# Tuning a helical minibinder against a glutaredoxin-like protein

The target is a eukaryotic glutaredoxin-like protein, and the binder is a 67-residue minibinder.

Target sequence: MCDASAEQRVSVTGSVYEGPPESPRVTLFTKADCTLCDKVKVVLKDCKESHPHSLSQIDITDPEHEDWWKRYKYDIPVLHLNGLYWTKHKLDMAAAGEALEAARNGSFKQQRGEPDASRLEH

Starting binder: SLAALLLSMSPSEAQDAFQEMMFELEEQEEQQGKSKKVKELRKEYIEAIDKVWEAEFERKKEAKKRG

Co-folded model of the target and the binder:
């Protein structure tokens, strides 16, 4: 039984890739060991060529991000687009393309359904 | 208990199991509306994963003290 990777926990907060200047900015709220978050990243990476954008991620387990943890802990992956809530849980390719195009055109709007874990149970 | 079961898994497995169970409850709620049973199960699942994360945070604190 090997625990080598568990001895040194590293935050996943940071830039994943940078798109062209002025392109849409996607923020993924995630943590280590989140398989669904990895699936969403694959979809976004597959969209890079057709719909250029920047991707960064925030590790909600970081002490600095306690407010995001309190809000999103039961619902990651959570995505923001240009600082506005976009979607949660999963992402399909067609929906990603539509949102990224709307963001490119300046027509993307805050979406409904933003989760808040503090409202589920005390 | 469910918490004991999730604690016996790797962190990735526990996270995946929790999310699958929560999505199934969400689907049930969409089809059948709100119910006392769904509310009770949601609370149970939330309490279980919270214990898993509490244990994970304690391991991080111990590793940081040593490193």
């Amino acid at each position: 039984m090997c625990d080598a990777s568990a001895e040194q926990r590293v935050s996943v907060t940071g830039s994943v890739y940078e798109g062209p200047p002025e392109s849409p900015r996607v923020t993924l709220f995630t943590k280590a060991d989140c398989t669904l978050c990895d699936k969403v990243k694959v979809v976004l990476k597959d969209c890079k060529e057709s719909h250029p954008h920047s991707l960064s991620q925030i590790d909600i387990t970081d002490p600095e991000h306690e407010d995001w943890w309190k809000r999103y802990k039961y619902d990651i992956p959570v995505l923001h687009l240009n600082g506005l809530y976009w979607t949660k849980h999963k992402l399909d390719m067609a929906a990603a393309g539509e949102a990224l195009e709307a963001a490119r055109n300046g027509s993307f709007k805050q979406q409904r359904g933003e989760p808040d874990a503090s409202r589920l149970e005390h | 208990s469910l918490a004991a079961l999730l604690l016996s898994m790797s962190p990735s497995e526990a996270q995946d199991a929790f999310q699958e169970m929560m999505f199934e409850l969400e689907e049930q709620e969409e089809q059948q509306g709100k119910s006392k049973k769904v509310k009770e199960l949601r609370k149970e699942y939330i309490e279980a994963i919270d214990k898993v994360w509490e244990a994970e945070f304690e391991r991080k604190k111990e590793a940081k003290k040593r490193g």

The site spans the target's K31–K39 stretch, a run from D59 to I76 that includes the aromatics W69 and Y74, and a flank formed by K88, H89 and K90. The binder faced it with its second and third helices.

All structures and binding effects here were computed, not measured in a laboratory. Each round made one or more swaps in the incumbent, the best design up to that point.

## Round 1: Q19→V, D50→Q, W53→Q

Binder Q19 touched target L36 and hydrogen-bonded to the backbone of I76. D50 formed a salt bridge with target K73 and a hydrogen bond with Y74, while W53 lay against W69, K73 and Y74.

This variant was predicted to be a much weaker binder than the starting design. No reliable placement on the target emerged. Removing polar anchors and a large hydrophobic surface together was probably too much, though no single swap can be blamed.

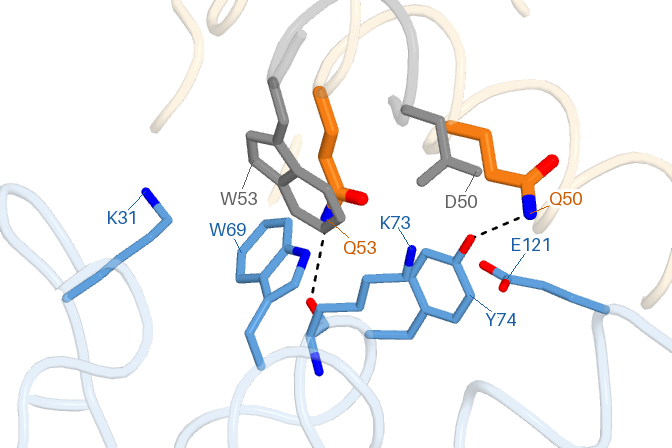
W53→Q and D50→Q near target W69, K73 and Y74, with old side chains gray, new ones orange and target residues blue. In every panel, a dashed line is a polar contact in that particular model; the discussion ignores those that don't recur across predictions.

## Round 2: Q19→Y

This time Q19, in the binder's second helix beside target L36 and I76, changed alone.

The substitution enhanced predicted affinity, and the variant became the incumbent. Y19 nestled against target Y74 and I76 and hydrogen-bonded to the backbone of K73. Binder Q15 also gained hydrogen bonds to target K31 and the D33 backbone. Tyrosine likely suits this spot because its ring covers nonpolar surface while its hydroxyl reaches a backbone partner.

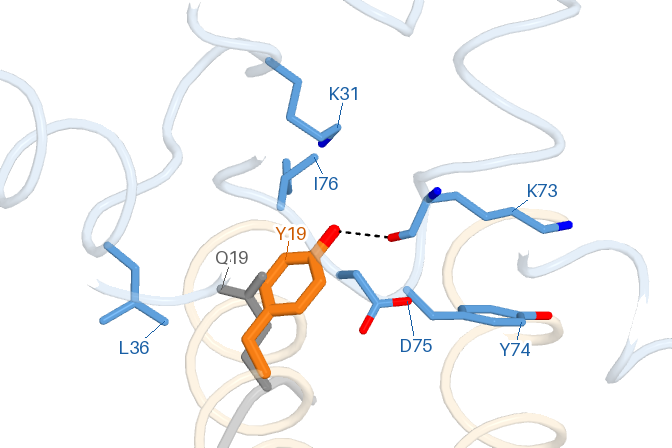
Q19→Y among target L36, K73, Y74 and I76.

## Round 3: F18→W, M22→S, E26→H

Binder F18 rested on target Y74, which M22 only grazed. E26 paired with target K88 but sat near the like-charged D75.

Carrying these swaps, the binder was expected to bind far worse than the incumbent. It had no dependable modelled pose, so contacts cannot explain the loss.

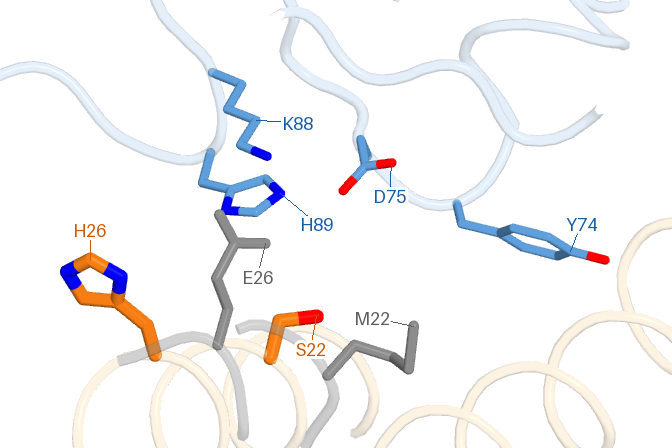
E26→H and M22→S near target Y74, D75, K88 and H89.

## Round 4: Q15→M

Binder Q15 lay along target K31, hydrogen-bonding to it and to the backbone of D33.

The methionine variant was a far weaker binder in the prediction. M15 still touched K31 but made neither hydrogen bond, and binder W53 lost contact with target Y74. Methionine is about as long as glutamine, so the missing polar amide is the likely cause.

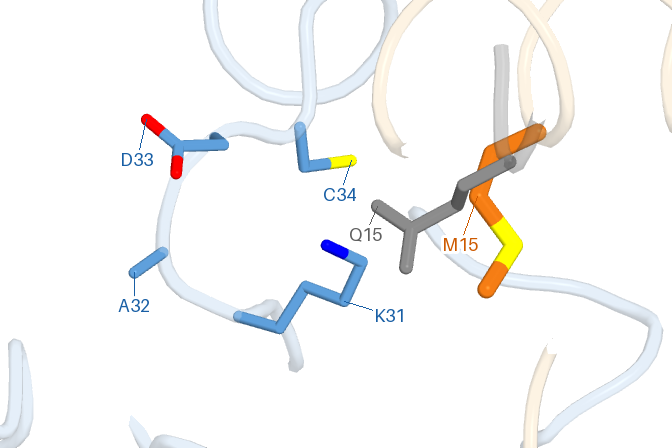
Q15→M beside target K31, A32 and D33.

## Round 5: E26→G, R42→V, K64→Y

Binder E26 sat between target D75 and K88. In the third helix, R42 brushed target L120 and K64 touched S5.

Together, the substitutions reduced computed affinity. None of the new residues kept a steady hold on the target. The K88 salt bridge was gone, and glycine may also have loosened the helix, but these effects cannot be separated from the other swaps.

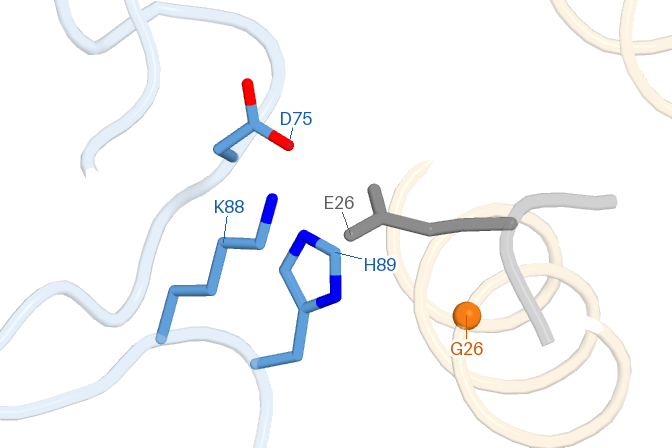
E26→G near target D75, K88 and H89.

## Round 6: Q15→N, F18→Q, E20→L

Binder Q15 bonded to target K31 and D33, F18 leaned on Y74, and E20 just reached L36.

With this trio, the binder was predicted to bind much worse than the incumbent. N15 preserved the hydrogen bonds and L20 settled against L36, but Q18 let go of Y74, and binder D16 lost its bond to target T35. Keeping an amide at 15 was evidently not enough, perhaps because the ring at 18 was gone.

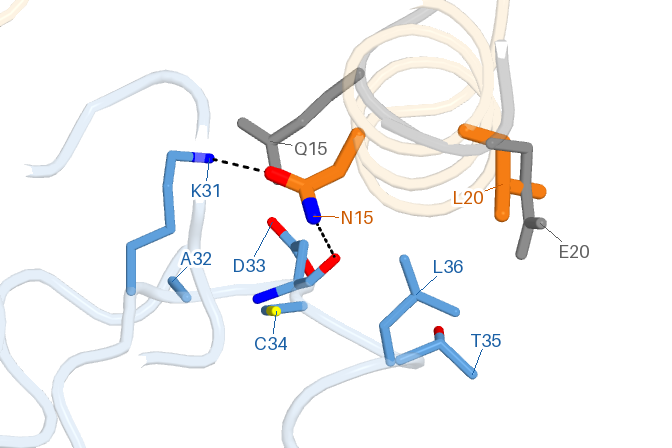
Q15→N and E20→L along target K31, D33, T35 and L36.

## Round 7: E26→W

Binder E26, attracted by target K88 and repelled by D75, was now replaced alone.

The variant was modelled as about as effective a binder as the incumbent, which stayed. W26 lay across target K88 and H89. New surface contact and relief from repulsion plausibly offset the lost salt bridge.

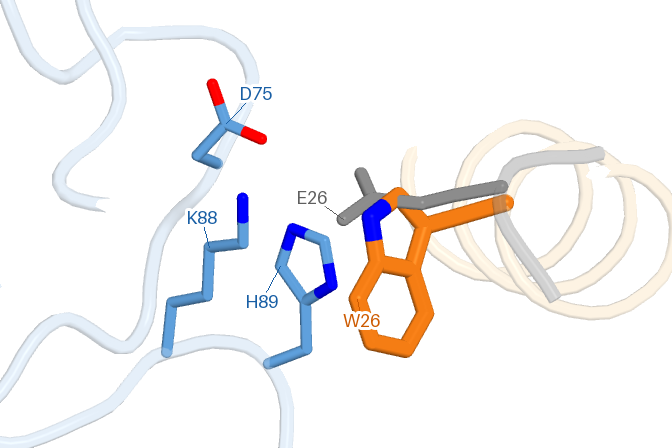
E26→W beside target D75, K88 and H89.

## Round 8: D16→N, W53→L, K64→R

Binder D16 hydrogen-bonded to target T35, W53 covered W69, K73 and Y74, and K64 touched S5.

These substitutions raised predicted affinity, and all three were carried forward in a new incumbent. The pose shifted. N16 bonded to the backbone of target D33 and T35, L53 fitted against W69 and Y74, and R64 touched P63 and formed salt bridges with D62 and E64. Binder F23, E26 and E27 gained contacts around target H89 and K90, while Q15 lost its bond to D33.

Better charge matching may have helped, with an acid removed near D33 and arginine reaching an acidic loop. No swap was tested alone, so the credit is shared.

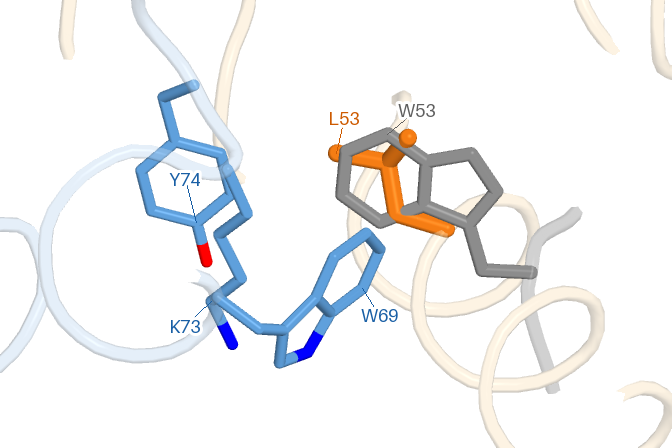
W53→L against target W69, K73 and Y74.

## Round 9: I46→Y

I46, in the binder's third helix, sat against target Y74.

Carrying tyrosine there, the binder was expected to bind far worse. Y46 touched both Y74 and L120, but binder F23, E26 and E27 lost contacts around target H89 and K90. The bulkier ring may have nudged the binder away from that flank.

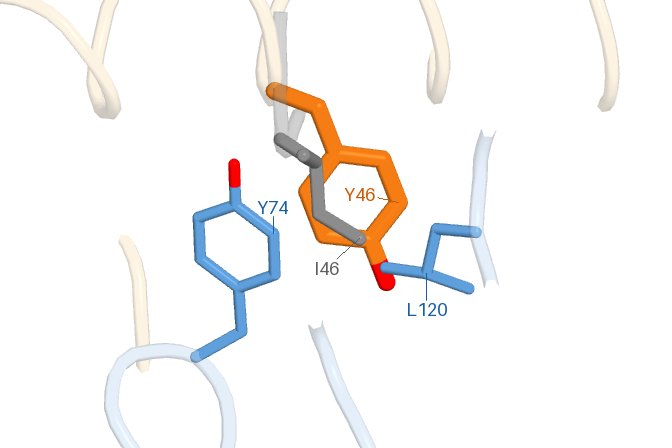
I46→Y next to target Y74 and L120.

## Round 10: S12→M, E20→N, E26→K

Binder S12 skimmed target D33. E20 now touched target L36 and formed a salt bridge with K39, and E26 rested against H89.

The result was a much weaker predicted binder. M12 pressed against target D33 and C34, but N20 and K26 found no lasting partners, and binder N16 lost its backbone bonds. Methionine may have crowded that loop, and giving up acids near the target's lysines may have added to the cost.

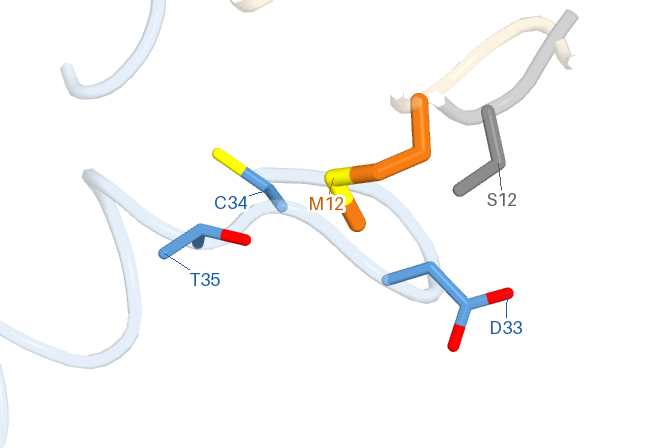
S12→M beside target D33, C34 and T35.

## Round 11: E54→I

Binder E54, in the third helix, formed a salt bridge with target K73.

The substitution was roughly neutral for computed affinity and was not kept. I54 touched target W69 instead, while neighboring binder L53 traded W69 for K73. Hydrophobic contact apparently made up for the lost charge pair.

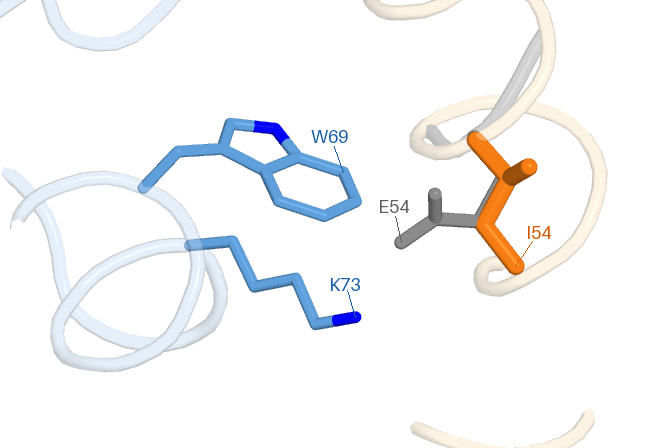
E54→I near target W69 and K73.

## Round 12: F18→S, E20→L, I49→Y

Binder F18 contacted target Y74, and E20 engaged L36 and K39. I49 had no consistent partner.

With these swaps, the binder was predicted to bind much worse than the incumbent. S18 lost Y74, and L20 kept L36 without the salt bridge. Y49 reached Y74, but the pose moved and contacts around target H89 and K90 fell away. A ring supplied from the other helix seemingly could not cover those losses.

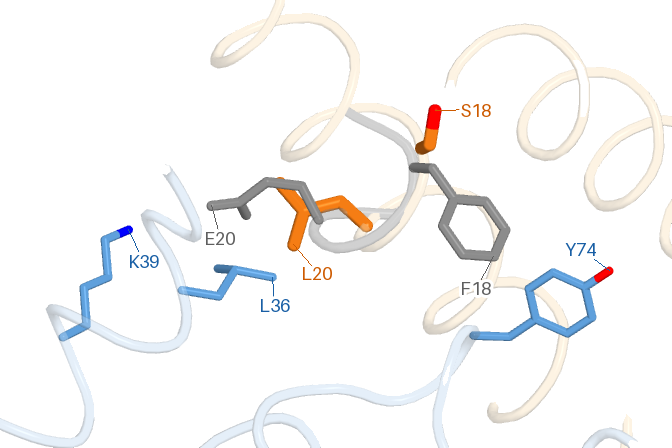
E20→L and F18→S near target L36, K39 and Y74.

## Round 13: F18→E

Here binder F18, stacked against target Y74, was the only residue changed.

This variant was a weaker binder in the model. E18 made no stable target contact, and the binder's grip around target H89 and K90 loosened again. This isolated swap suggests that a flexible, charged side chain is a poor substitute for a ring against Y74.

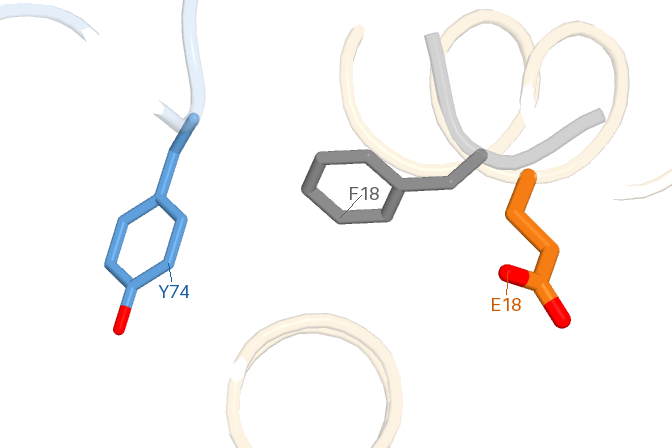
F18→E beside target Y74.

## Round 14: S12→A, Y19→L, R59→M

Binder S12 lightly touched target D33, and R59 had no regular contact. Y19 lay against target Y74 and I76 and bonded to the K73 backbone.

The substitutions sharply reduced predicted affinity. A12 met D33 and M59 grazed target R9, while L19 contacted L36 in place of the tyrosine's partners. Leucine lacks both ring and hydroxyl, making it the likeliest culprit given round 2, though it was not isolated.

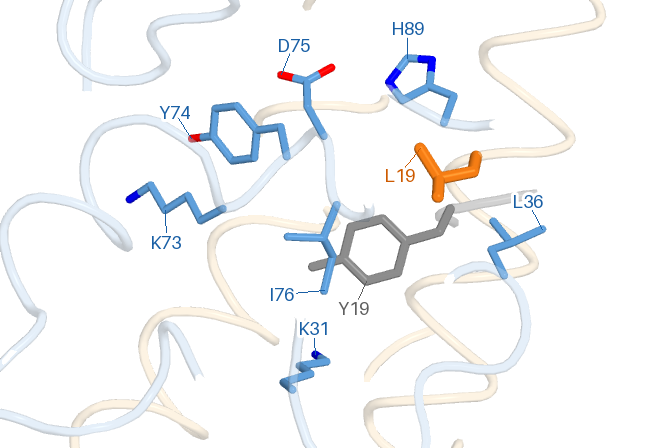
Y19→L among target L36, K73, Y74 and I76.

## Round 15: F18→H, F23→A, K60→L

Binder F18 touched target Y74, and F23 spanned L36, H89 and K90. K60 touched target Q8, hydrogen-bonded to T61 and formed salt bridges with D59 and D62.

Carrying all three, the binder was expected to bind about like the incumbent, which remained in place. H18 stayed against Y74 and added a hydrogen bond to its backbone. A23 still reached H89 and K90, and L60 lay against target R9 and T61. Histidine may preserve enough of the ring contact, although gains and losses could have cancelled.

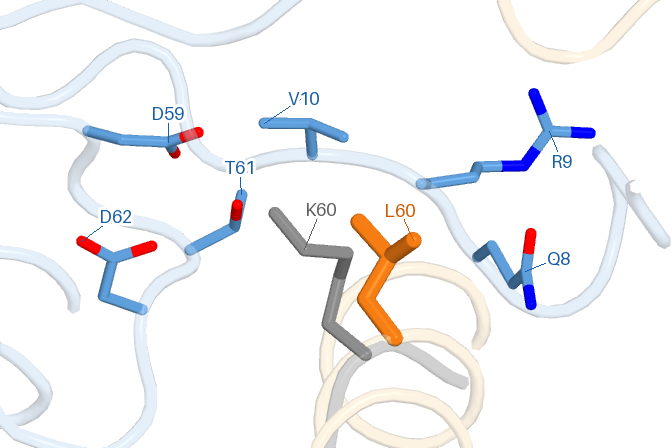
K60→L near target Q8, R9, D59, T61 and D62.

## Round 16: S12→T, Y19→K, L53→K

Binder S12 sat at the edge of target D33. Y19 engaged K73, Y74 and I76, and L53 contacted W69 and Y74.

This variant was computed to be a far weaker binder, and no trustworthy pose was found. A plausible reason is that it put two positive charges onto largely nonpolar surface close to target K73.

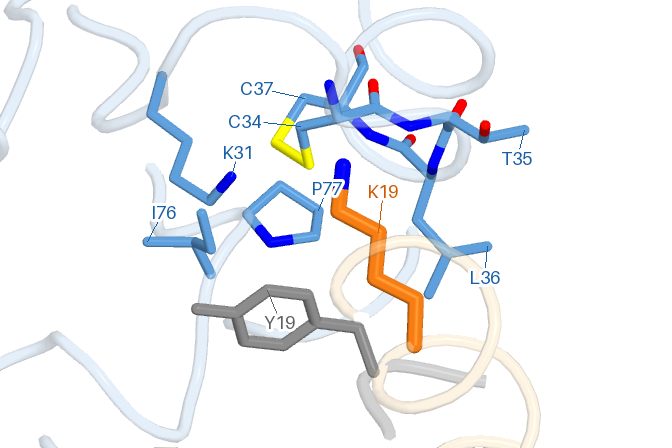
Y19→K, with the variant laid onto the earlier design's pose, near target K31, L36 and I76.

## Round 17: F23→P, E54→L, R64→V

Binder F23 touched target L36, H89 and K90, and E54 paired with K73. R64 engaged the target's D62, P63 and E64.

These substitutions greatly lowered predicted affinity. P23 still met H89 and K90, L54 only brushed W69, and V64 kept P63 without the salt bridges. Since alanine at 23 and isoleucine at 54 had appeared in neutral variants, suspicion falls on proline distorting the helix and on the lost arginine.

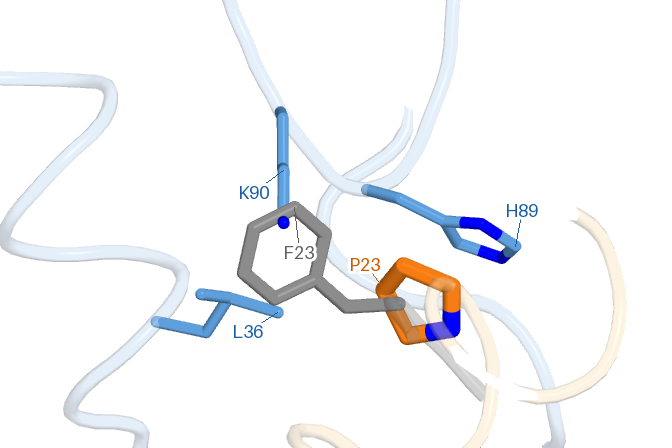
F23→P beside target L36, H89 and K90.

## What this target wants

The best design came from round 8 and carried Q19→Y, D16→N, W53→L and K64→R. It was predicted to bind far better than the start, with a confidently modelled interface.

Final binder: SLAALLLSMSPSEAQNAFYEMMFELEEQEEQQGKSKKVKELRKEYIEAIDKVLEAEFERKKEARKRG

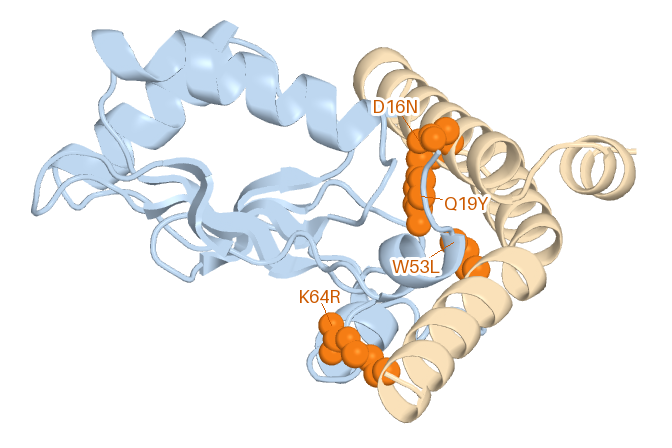
The whole final complex, with the target pale blue, the binder pale orange and side chains that differ from the start shown as orange spheres.

The predictions favor a binder that surrounds target Y74 with well-fitted side chains: tyrosine at 19, a ring such as phenylalanine or possibly histidine at 18, and compact hydrophobes at 46 and 53. Binder D50 adds polar links to target K73 and Y74, though it was never changed alone.

Around that center, they favor amides at binder positions 15 and 16 for the target's K31–T35 loop, and basic residues at 60 and 64 for its acidic D59–E64 stretch. The evidence for 16, 53 and 64 came from a joint change, and 60 accepted leucine in one combination. Binder F23, E27 and E30 hold the H89–K90 flank, where contacts thinned in several weaker variants. Positions 26 and 54 tolerated tryptophan and isoleucine, respectively, without predicted gain.

The clearest things to avoid are a nonpolar replacement at 15, an acid at 18 and a bulky ring at 46. Combined swaps also argue, less directly, against losing the tyrosine at 19, placing lysine on the hydrophobic center or putting proline in the second helix.